Client: What surface of the target, a DUF1484 family protein from Pseudomonas, does my 91-residue minibinder cover?

Target: MMGLSKTHKALVEFIHSLPASACDQFETELLQMSNLINRLEKSRSDLSSAECSIRVILELLDAADTRQFKASDLHCLLVPLHMKISDAFNYFDEA

Starting binder: MSEAERAIELVSRVADLLAKDIVEDFLDRESFSPEIREEVIRGGIRMMILYYQDAARLLEALAEVSEEPERLREAARGFRERAERLRRRLA

Consultant: A largely hydrophobic, helical face. The binder's first helix lies along target Leu4, Leu11 and Phe14, its second crosses Phe26, Met33, Leu36 and Phe92, and the connecting loop meets Leu47 and Glu51. All structures and binding effects here are computed, not measured.

Client: The starting binder is our working design, and every change is on the binder. Does the variant with isoleucine 22 to valine and arginine 29 to leucine bind more tightly?

Consultant: No, predicted binding is essentially unchanged. Leu29 trades a salt bridge with target Glu51 for packing against it and Leu47, while the shorter Val22 only grazes target Leu40. Gains and losses may cancel, and neither change is kept.

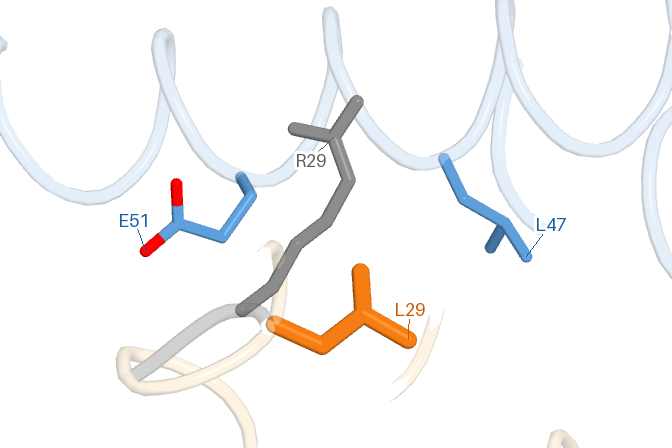
Arginine 29 to leucine by target Leu47 and Glu51, with the old side chain gray, the new orange and the target blue. In every panel, a dashed line is a polar contact in that particular model; only those that persist from model to model count as bonds in the text.

Client: Would you expect alanine 7 to glutamate, arginine 46 to asparagine and arginine 57 to glutamate to loosen the hold?

Consultant: Yes, the predicted hold loosens greatly, and no reliable pose emerges. Ala7 sits beside target Leu11 and Phe14, where a charge may be unwelcome. Both arginines contribute little contact, and the cause remains uncertain.

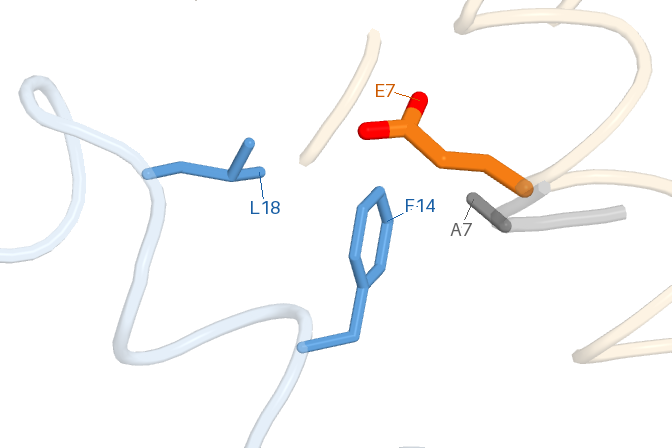
Alanine 7 to glutamate, overlaid on the earlier pose near target Phe14 and Leu18.

Client: Tell me whether valine 11 to proline, leucine 50 to isoleucine and leucine 62 to methionine gain or lose affinity.

Consultant: They lose much predicted affinity, leaving no trustworthy pose. The originals pack against target Leu11, Leu36, and Ile15 and Phe26, respectively. Proline could disrupt the first helix, though nothing isolates it.

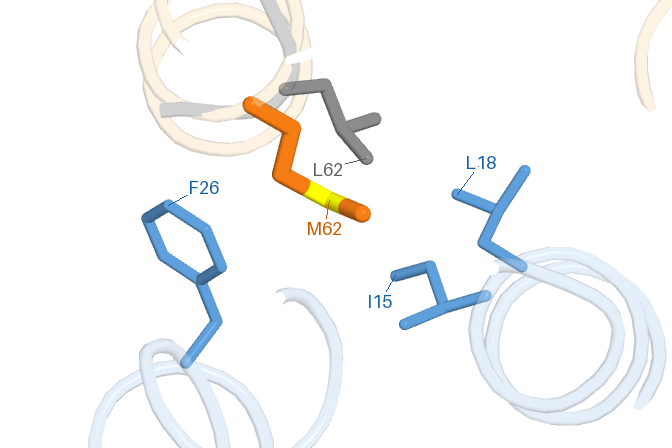
Leucine 62 to methionine near target Ile15, Leu18 and Phe26.

Client: With valine 14 to threonine, tyrosine 51 to methionine and arginine 57 to leucine, is binding weaker or stronger?

Consultant: Weaker, the predictions say. Thr14 exchanges target Thr7 for Met33, and Leu57 settles against Glu29. Met51 loses target Met33 and hardly reaches Leu36, so the ring's broad coverage may be missed.

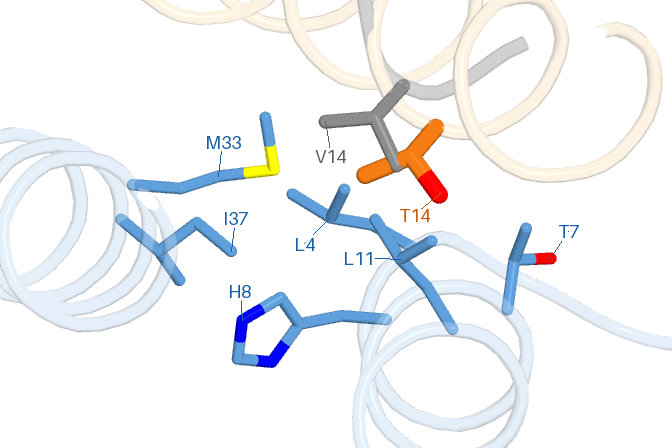
Valine 14 to threonine among target Thr7, His8 and Met33.

Client: Do arginine 29 to leucine and methionine 47 to leucine make the association less stable?

Consultant: No, computed stability is about the same, so neither is adopted. Leu29 again swaps its salt bridge for packing. Binder Leu47 keeps target Leu40 and Phe92 and adds Arg39, but binder Ile36 leaves target Phe89.

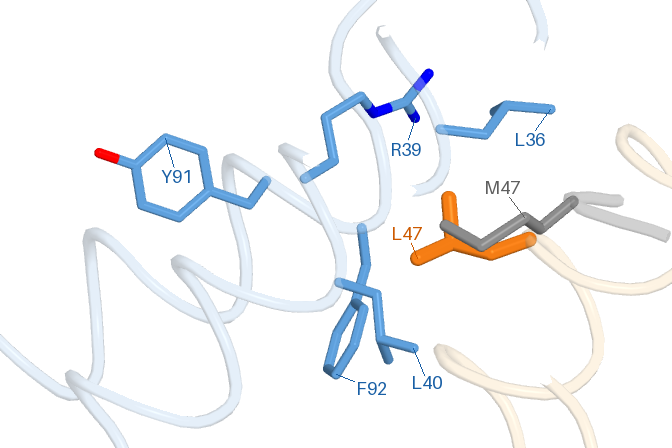
Methionine 47 to leucine beside target Arg39, Leu40 and Phe92.

Client: Does aspartate 21 to leucine, with methionine 47 to leucine, bind more tightly than the working design?

Consultant: No, predicted binding is weaker. Leu21 removes a like-charge pairing with target Glu41 and moves from Leu4 to Met1, Leu40 and Arg44, while binder Leu47 retains Leu40 and Phe92. These reasonable-looking contacts don't explain the loss.

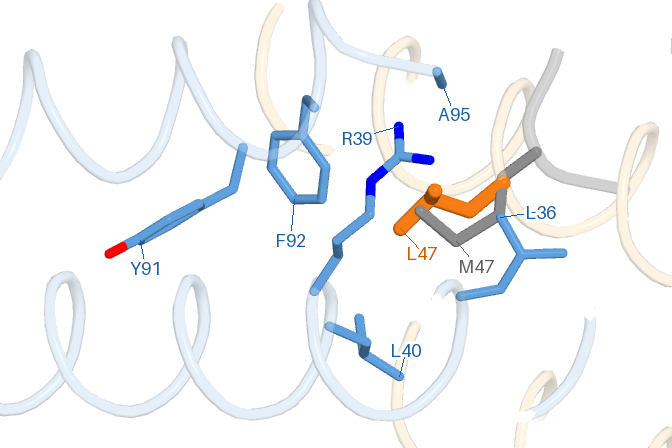
Methionine 47 to leucine near target Leu36, Leu40 and Phe92.

Client: Would leucine 18 to phenylalanine, aspartate 21 to leucine and arginine 29 to leucine loosen the hold?

Consultant: No, the modelled hold tightens, and this becomes the working design. Binder Leu18 packs only against target Leu4, whereas Phe18 also spans Leu36, Ile37 and Leu40. Leu21 covers target Leu40 and Arg44, and Leu29 meets Leu47 and Glu51. The ring plausibly fills hydrophobic space, but credit belongs to the combination.

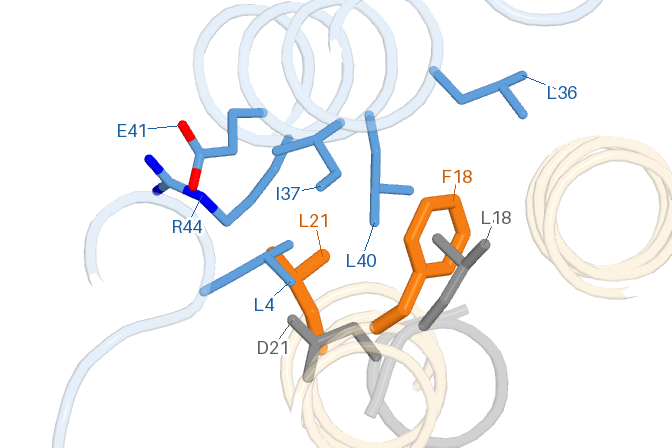
Leucine 18 to phenylalanine and aspartate 21 to leucine, by target Leu4, Leu36, Ile37, Leu40 and Arg44.

Client: Do arginine 13 to aspartate, phenylalanine 18 to isoleucine and phenylalanine 32 to tyrosine gain or lose affinity?

Consultant: They lose predicted affinity. Asp13 withdraws from target Thr7, and Ile18 gives up Leu36 and Ile37. Phe32 nestles among target Leu47, Ala50, Glu51, Ile54 and Ile85, but Tyr32 makes no lasting contact, perhaps because its hydroxyl suits that mostly nonpolar patch poorly.

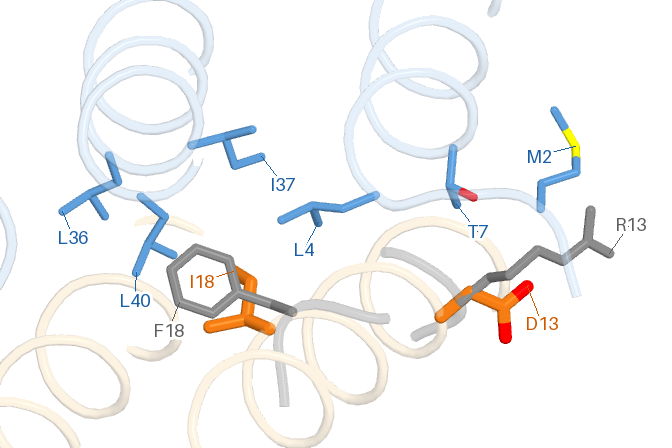
Phenylalanine 18 to isoleucine and arginine 13 to aspartate, near target Thr7, Leu36 and Ile37.

Client: Would serine 31 to aspartate and aspartate 54 to lysine bind weaker or stronger?

Consultant: Probably neither; the predictions are roughly equal, so the working design stays. Asp31, in the loop, gains a salt bridge to target Arg55 but sits near the like-charged Glu51. Lys54 ends a repulsion with target Glu29 and hydrogen-bonds to Gln32, yet loses Met33.

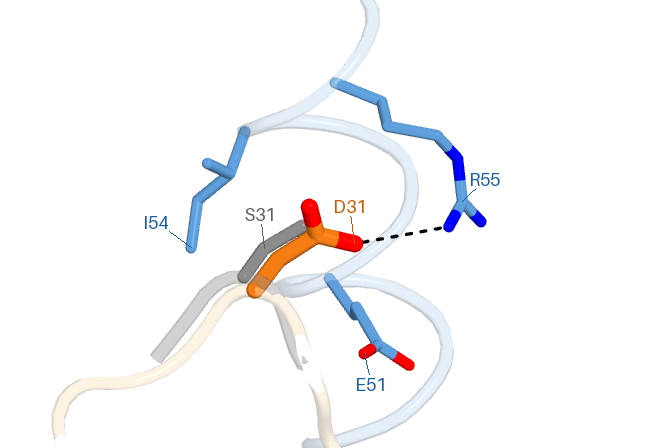
Serine 31 to aspartate beside target Glu51, Ile54 and Arg55.

Client: Do phenylalanine 26 to tyrosine, valine 40 to isoleucine and leucine 58 to tyrosine destabilize the association?

Consultant: Yes, it is predicted to be far less stable. Tyr26 hydrogen-bonds to target Ser43 but loses Leu47, and Ile40 loses Phe89. Tyr58 reaches target Ile15 while abandoning Leu30 and Met33. Placing hydroxyls in these greasy sites may be costly.

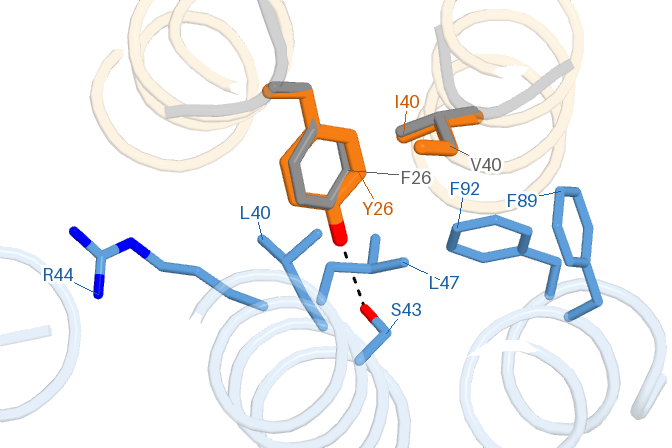
Phenylalanine 26 to tyrosine and valine 40 to isoleucine, among target Ser43, Leu47, Phe89 and Phe92.

Client: Does the variant with leucine 10 to glutamine, valine 14 to alanine and aspartate 54 to tryptophan bind more tightly?

Consultant: No, predicted binding is essentially unchanged, and it is set aside. Gln10 keeps target Phe14 but loses Ala10 and Leu11, and Ala14 retreats from Thr7 and His8. Trp54 leaves target Met33 to lie across Thr28, Glu29 and Gln32, possibly compensating.

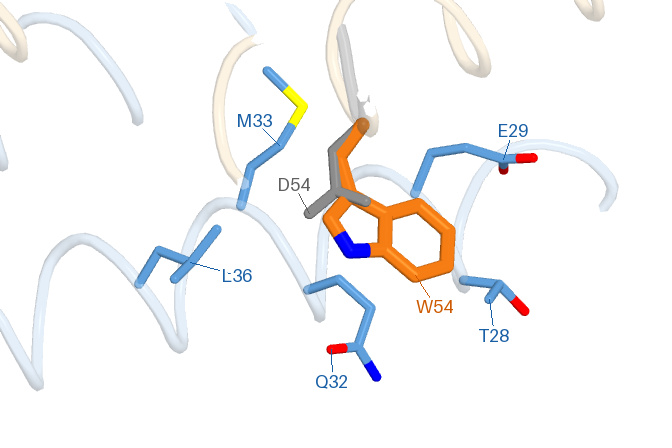
Aspartate 54 to tryptophan by target Thr28, Glu29 and Gln32.

Client: Would you expect arginine 6 to glutamate, glutamate 30 to leucine and leucine 62 to proline to loosen the hold?

Consultant: Yes, it loosens in the model. Glu6 still touches target Phe14. Leu30 finds target Leu47, but the loop's backbone hydrogen bonds to Glu51 disappear. Pro62 loses target Ile15 and may strain the second helix.

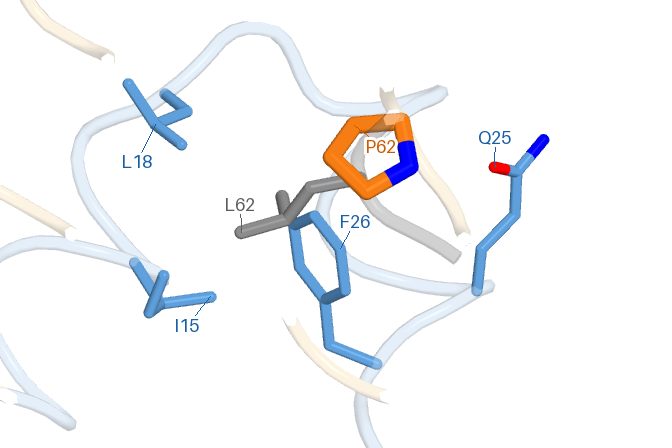
Leucine 62 to proline near target Ile15 and Phe26.

Client: Tell me whether arginine 6 to methionine and tyrosine 51 to arginine gain or lose affinity.

Consultant: Predicted affinity falls sharply, with no dependable pose. Arg6 rests on target Phe14, and Tyr51 covers Met33, Leu36 and Ile37. A charge on that hydrophobic patch is the likelier problem, though unproven.

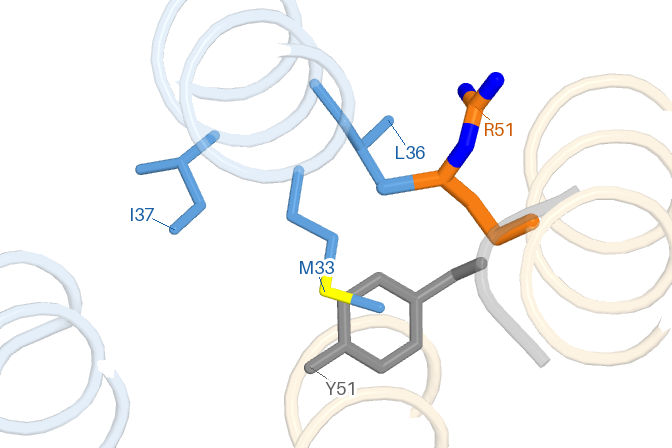
Tyrosine 51 to arginine by target Met33, Leu36 and Ile37.

Client: Is binding weaker or stronger with isoleucine 22 to tyrosine, arginine 46 to glutamine and leucine 62 to isoleucine?

Consultant: Weaker, as predicted. Tyr22 improves contact with target Leu40 and adds Phe92, and Ile62 keeps Ile15 and Phe26. Gln46, however, forfeits a salt bridge to target Asp93, which may contribute, as may lost packing elsewhere.

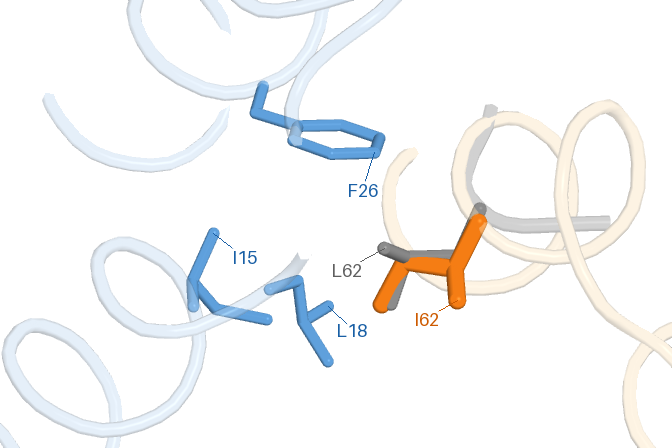
Leucine 62 to isoleucine beside target Ile15 and Phe26.

Client: Do arginine 6 to threonine, isoleucine 36 to valine and arginine 57 to lysine make the association less stable?

Consultant: No, computed stability is about the same, and the working design stands. Thr6 keeps target Phe14, and Val36, like isoleucine, only brushes Phe89. Lys57 drops the salt bridge to target Glu29, which appears dispensable.

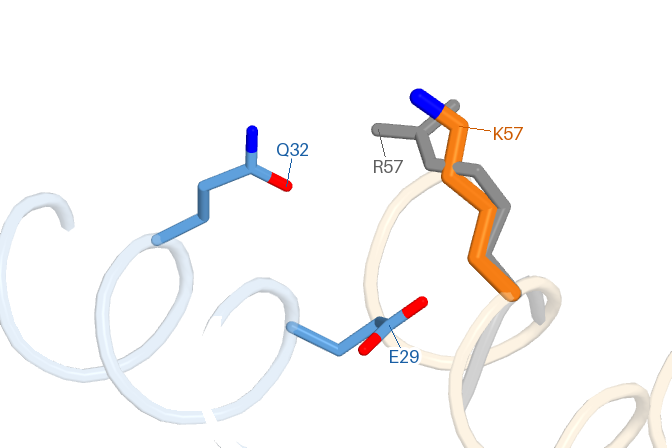
Arginine 57 to lysine near target Glu29 and Gln32.

Client: Do valine 40 to isoleucine and methionine 47 to leucine give tighter binding?

Consultant: Yes, predicted binding is tighter, making this the working design. Ile40 keeps valine's partners, target Leu47, Phe89 and Phe92. Binder Leu47 holds target Arg39, Leu40 and Phe92 but releases Leu36. With no new partners, a snugger fit is only a guess; both changes also appear in earlier variants that bring no gain, so context seems to matter.

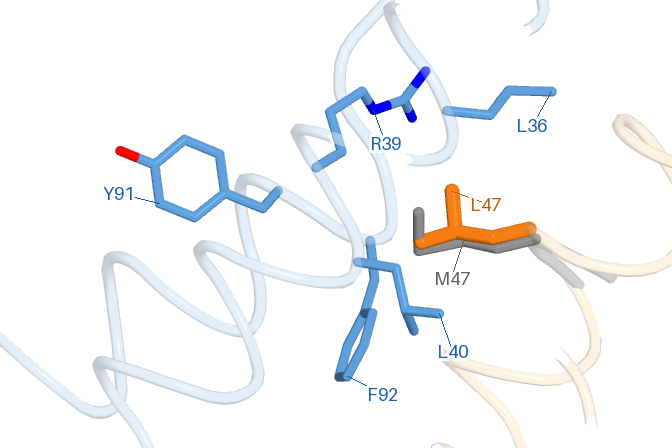
Methionine 47 to leucine among target Leu36, Arg39, Leu40 and Phe92.

Client: Would arginine 13 to glutamine, valine 14 to isoleucine and leucine 58 to lysine loosen the hold?

Consultant: Yes, the predicted hold loosens greatly. Gln13 slips off target Thr7, although Ile14 adds Leu4, Leu11 and Ile37. Lys58 hydrogen-bonds to the backbone of target Glu29 but loses Phe26 and Leu30, suggesting that a polar bond cannot replace this packing.

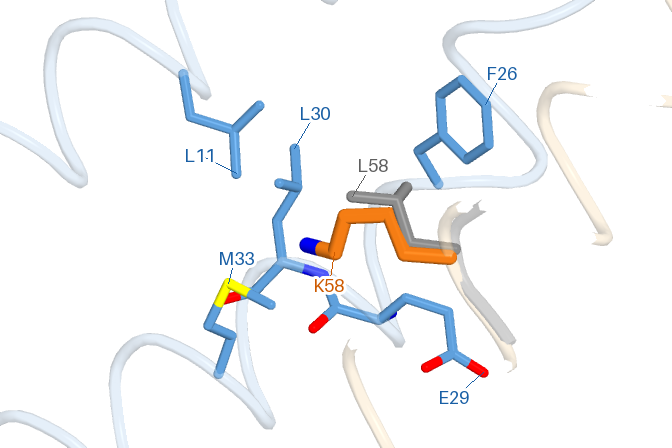
Leucine 58 to lysine near target Phe26, Glu29, Leu30 and Met33.

Client: Do phenylalanine 18 to methionine, leucine 50 to methionine and arginine 57 to glutamine gain or lose affinity?

Consultant: Neither; predicted affinity is unchanged, and none is kept. Met50 and Gln57 preserve contact with target Leu36 and Glu29, respectively. Met18 loses target Leu36 and Ile37, though binder Val14 picks up Ile37, so the ring seems replaceable here.

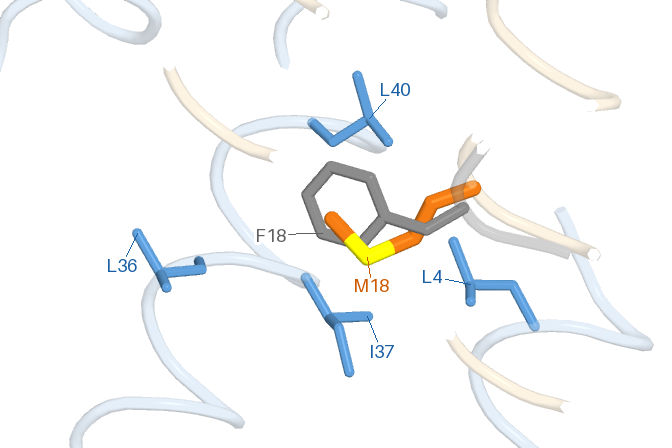
Phenylalanine 18 to methionine by target Leu4, Leu36, Ile37 and Leu40.

Client: Would leucine 29 to methionine, leucine 58 to phenylalanine and valine 65 to isoleucine bind weaker or stronger?

Consultant: Probably neither; the predictions are roughly equal. Met29 adds target Ser48, and Ile65 shifts from Ala20 to Phe26. Phe58 keeps leucine's partners and adds target Leu11 and Ile15, but binder Leu62 loses Ile15, so packing may simply be redistributed.

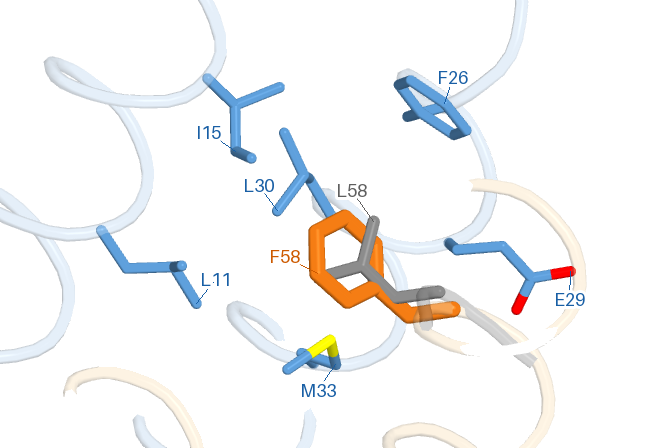
Leucine 58 to phenylalanine among target Leu11, Ile15, Phe26, Leu30 and Met33.

Client: Which design comes out best overall?

Consultant: The working design carrying Phe18, Leu21, Leu29, Ile40 and Leu47. It is predicted to bind far better than the start, with a confidently modelled interface.

Final binder: MSEAERAIELVSRVADLFAKLIVEDFLDLESFSPEIREEIIRGGIRLMILYYQDAARLLEALAEVSEEPERLREAARGFRERAERLRRRLA

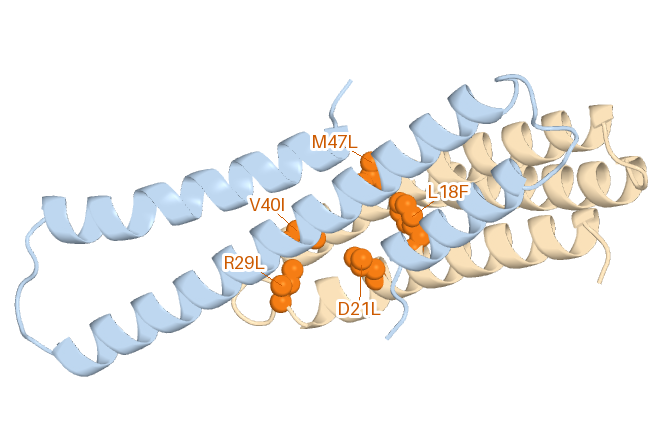
The whole final complex, with the target pale blue, the binder pale orange and side chains that differ from the start as orange spheres.

Client: What does this target want from a binder?

Consultant: The predictions favor broad nonpolar coverage. Around target Leu40, that means phenylalanine or methionine at binder 18, leucine at 21 and phenylalanine at 26. Binder Ile40 and Leu47 together suit target Phe92. In the loop, they favor leucine or methionine at 29, Phe32 against target Leu47, and backbone hydrogen bonding to Glu51. Further along, they favor binder Tyr51 over target Met33, with leucine or phenylalanine at 58 and Leu62 against target Phe26. Binder positions 6, 54 and 57 look more forgiving.

They disfavor helical prolines, charges at binder 7, 51 or 58, and tyrosine at 26, 32 or 58. Because changes come in groups, each of these preferences is an inference.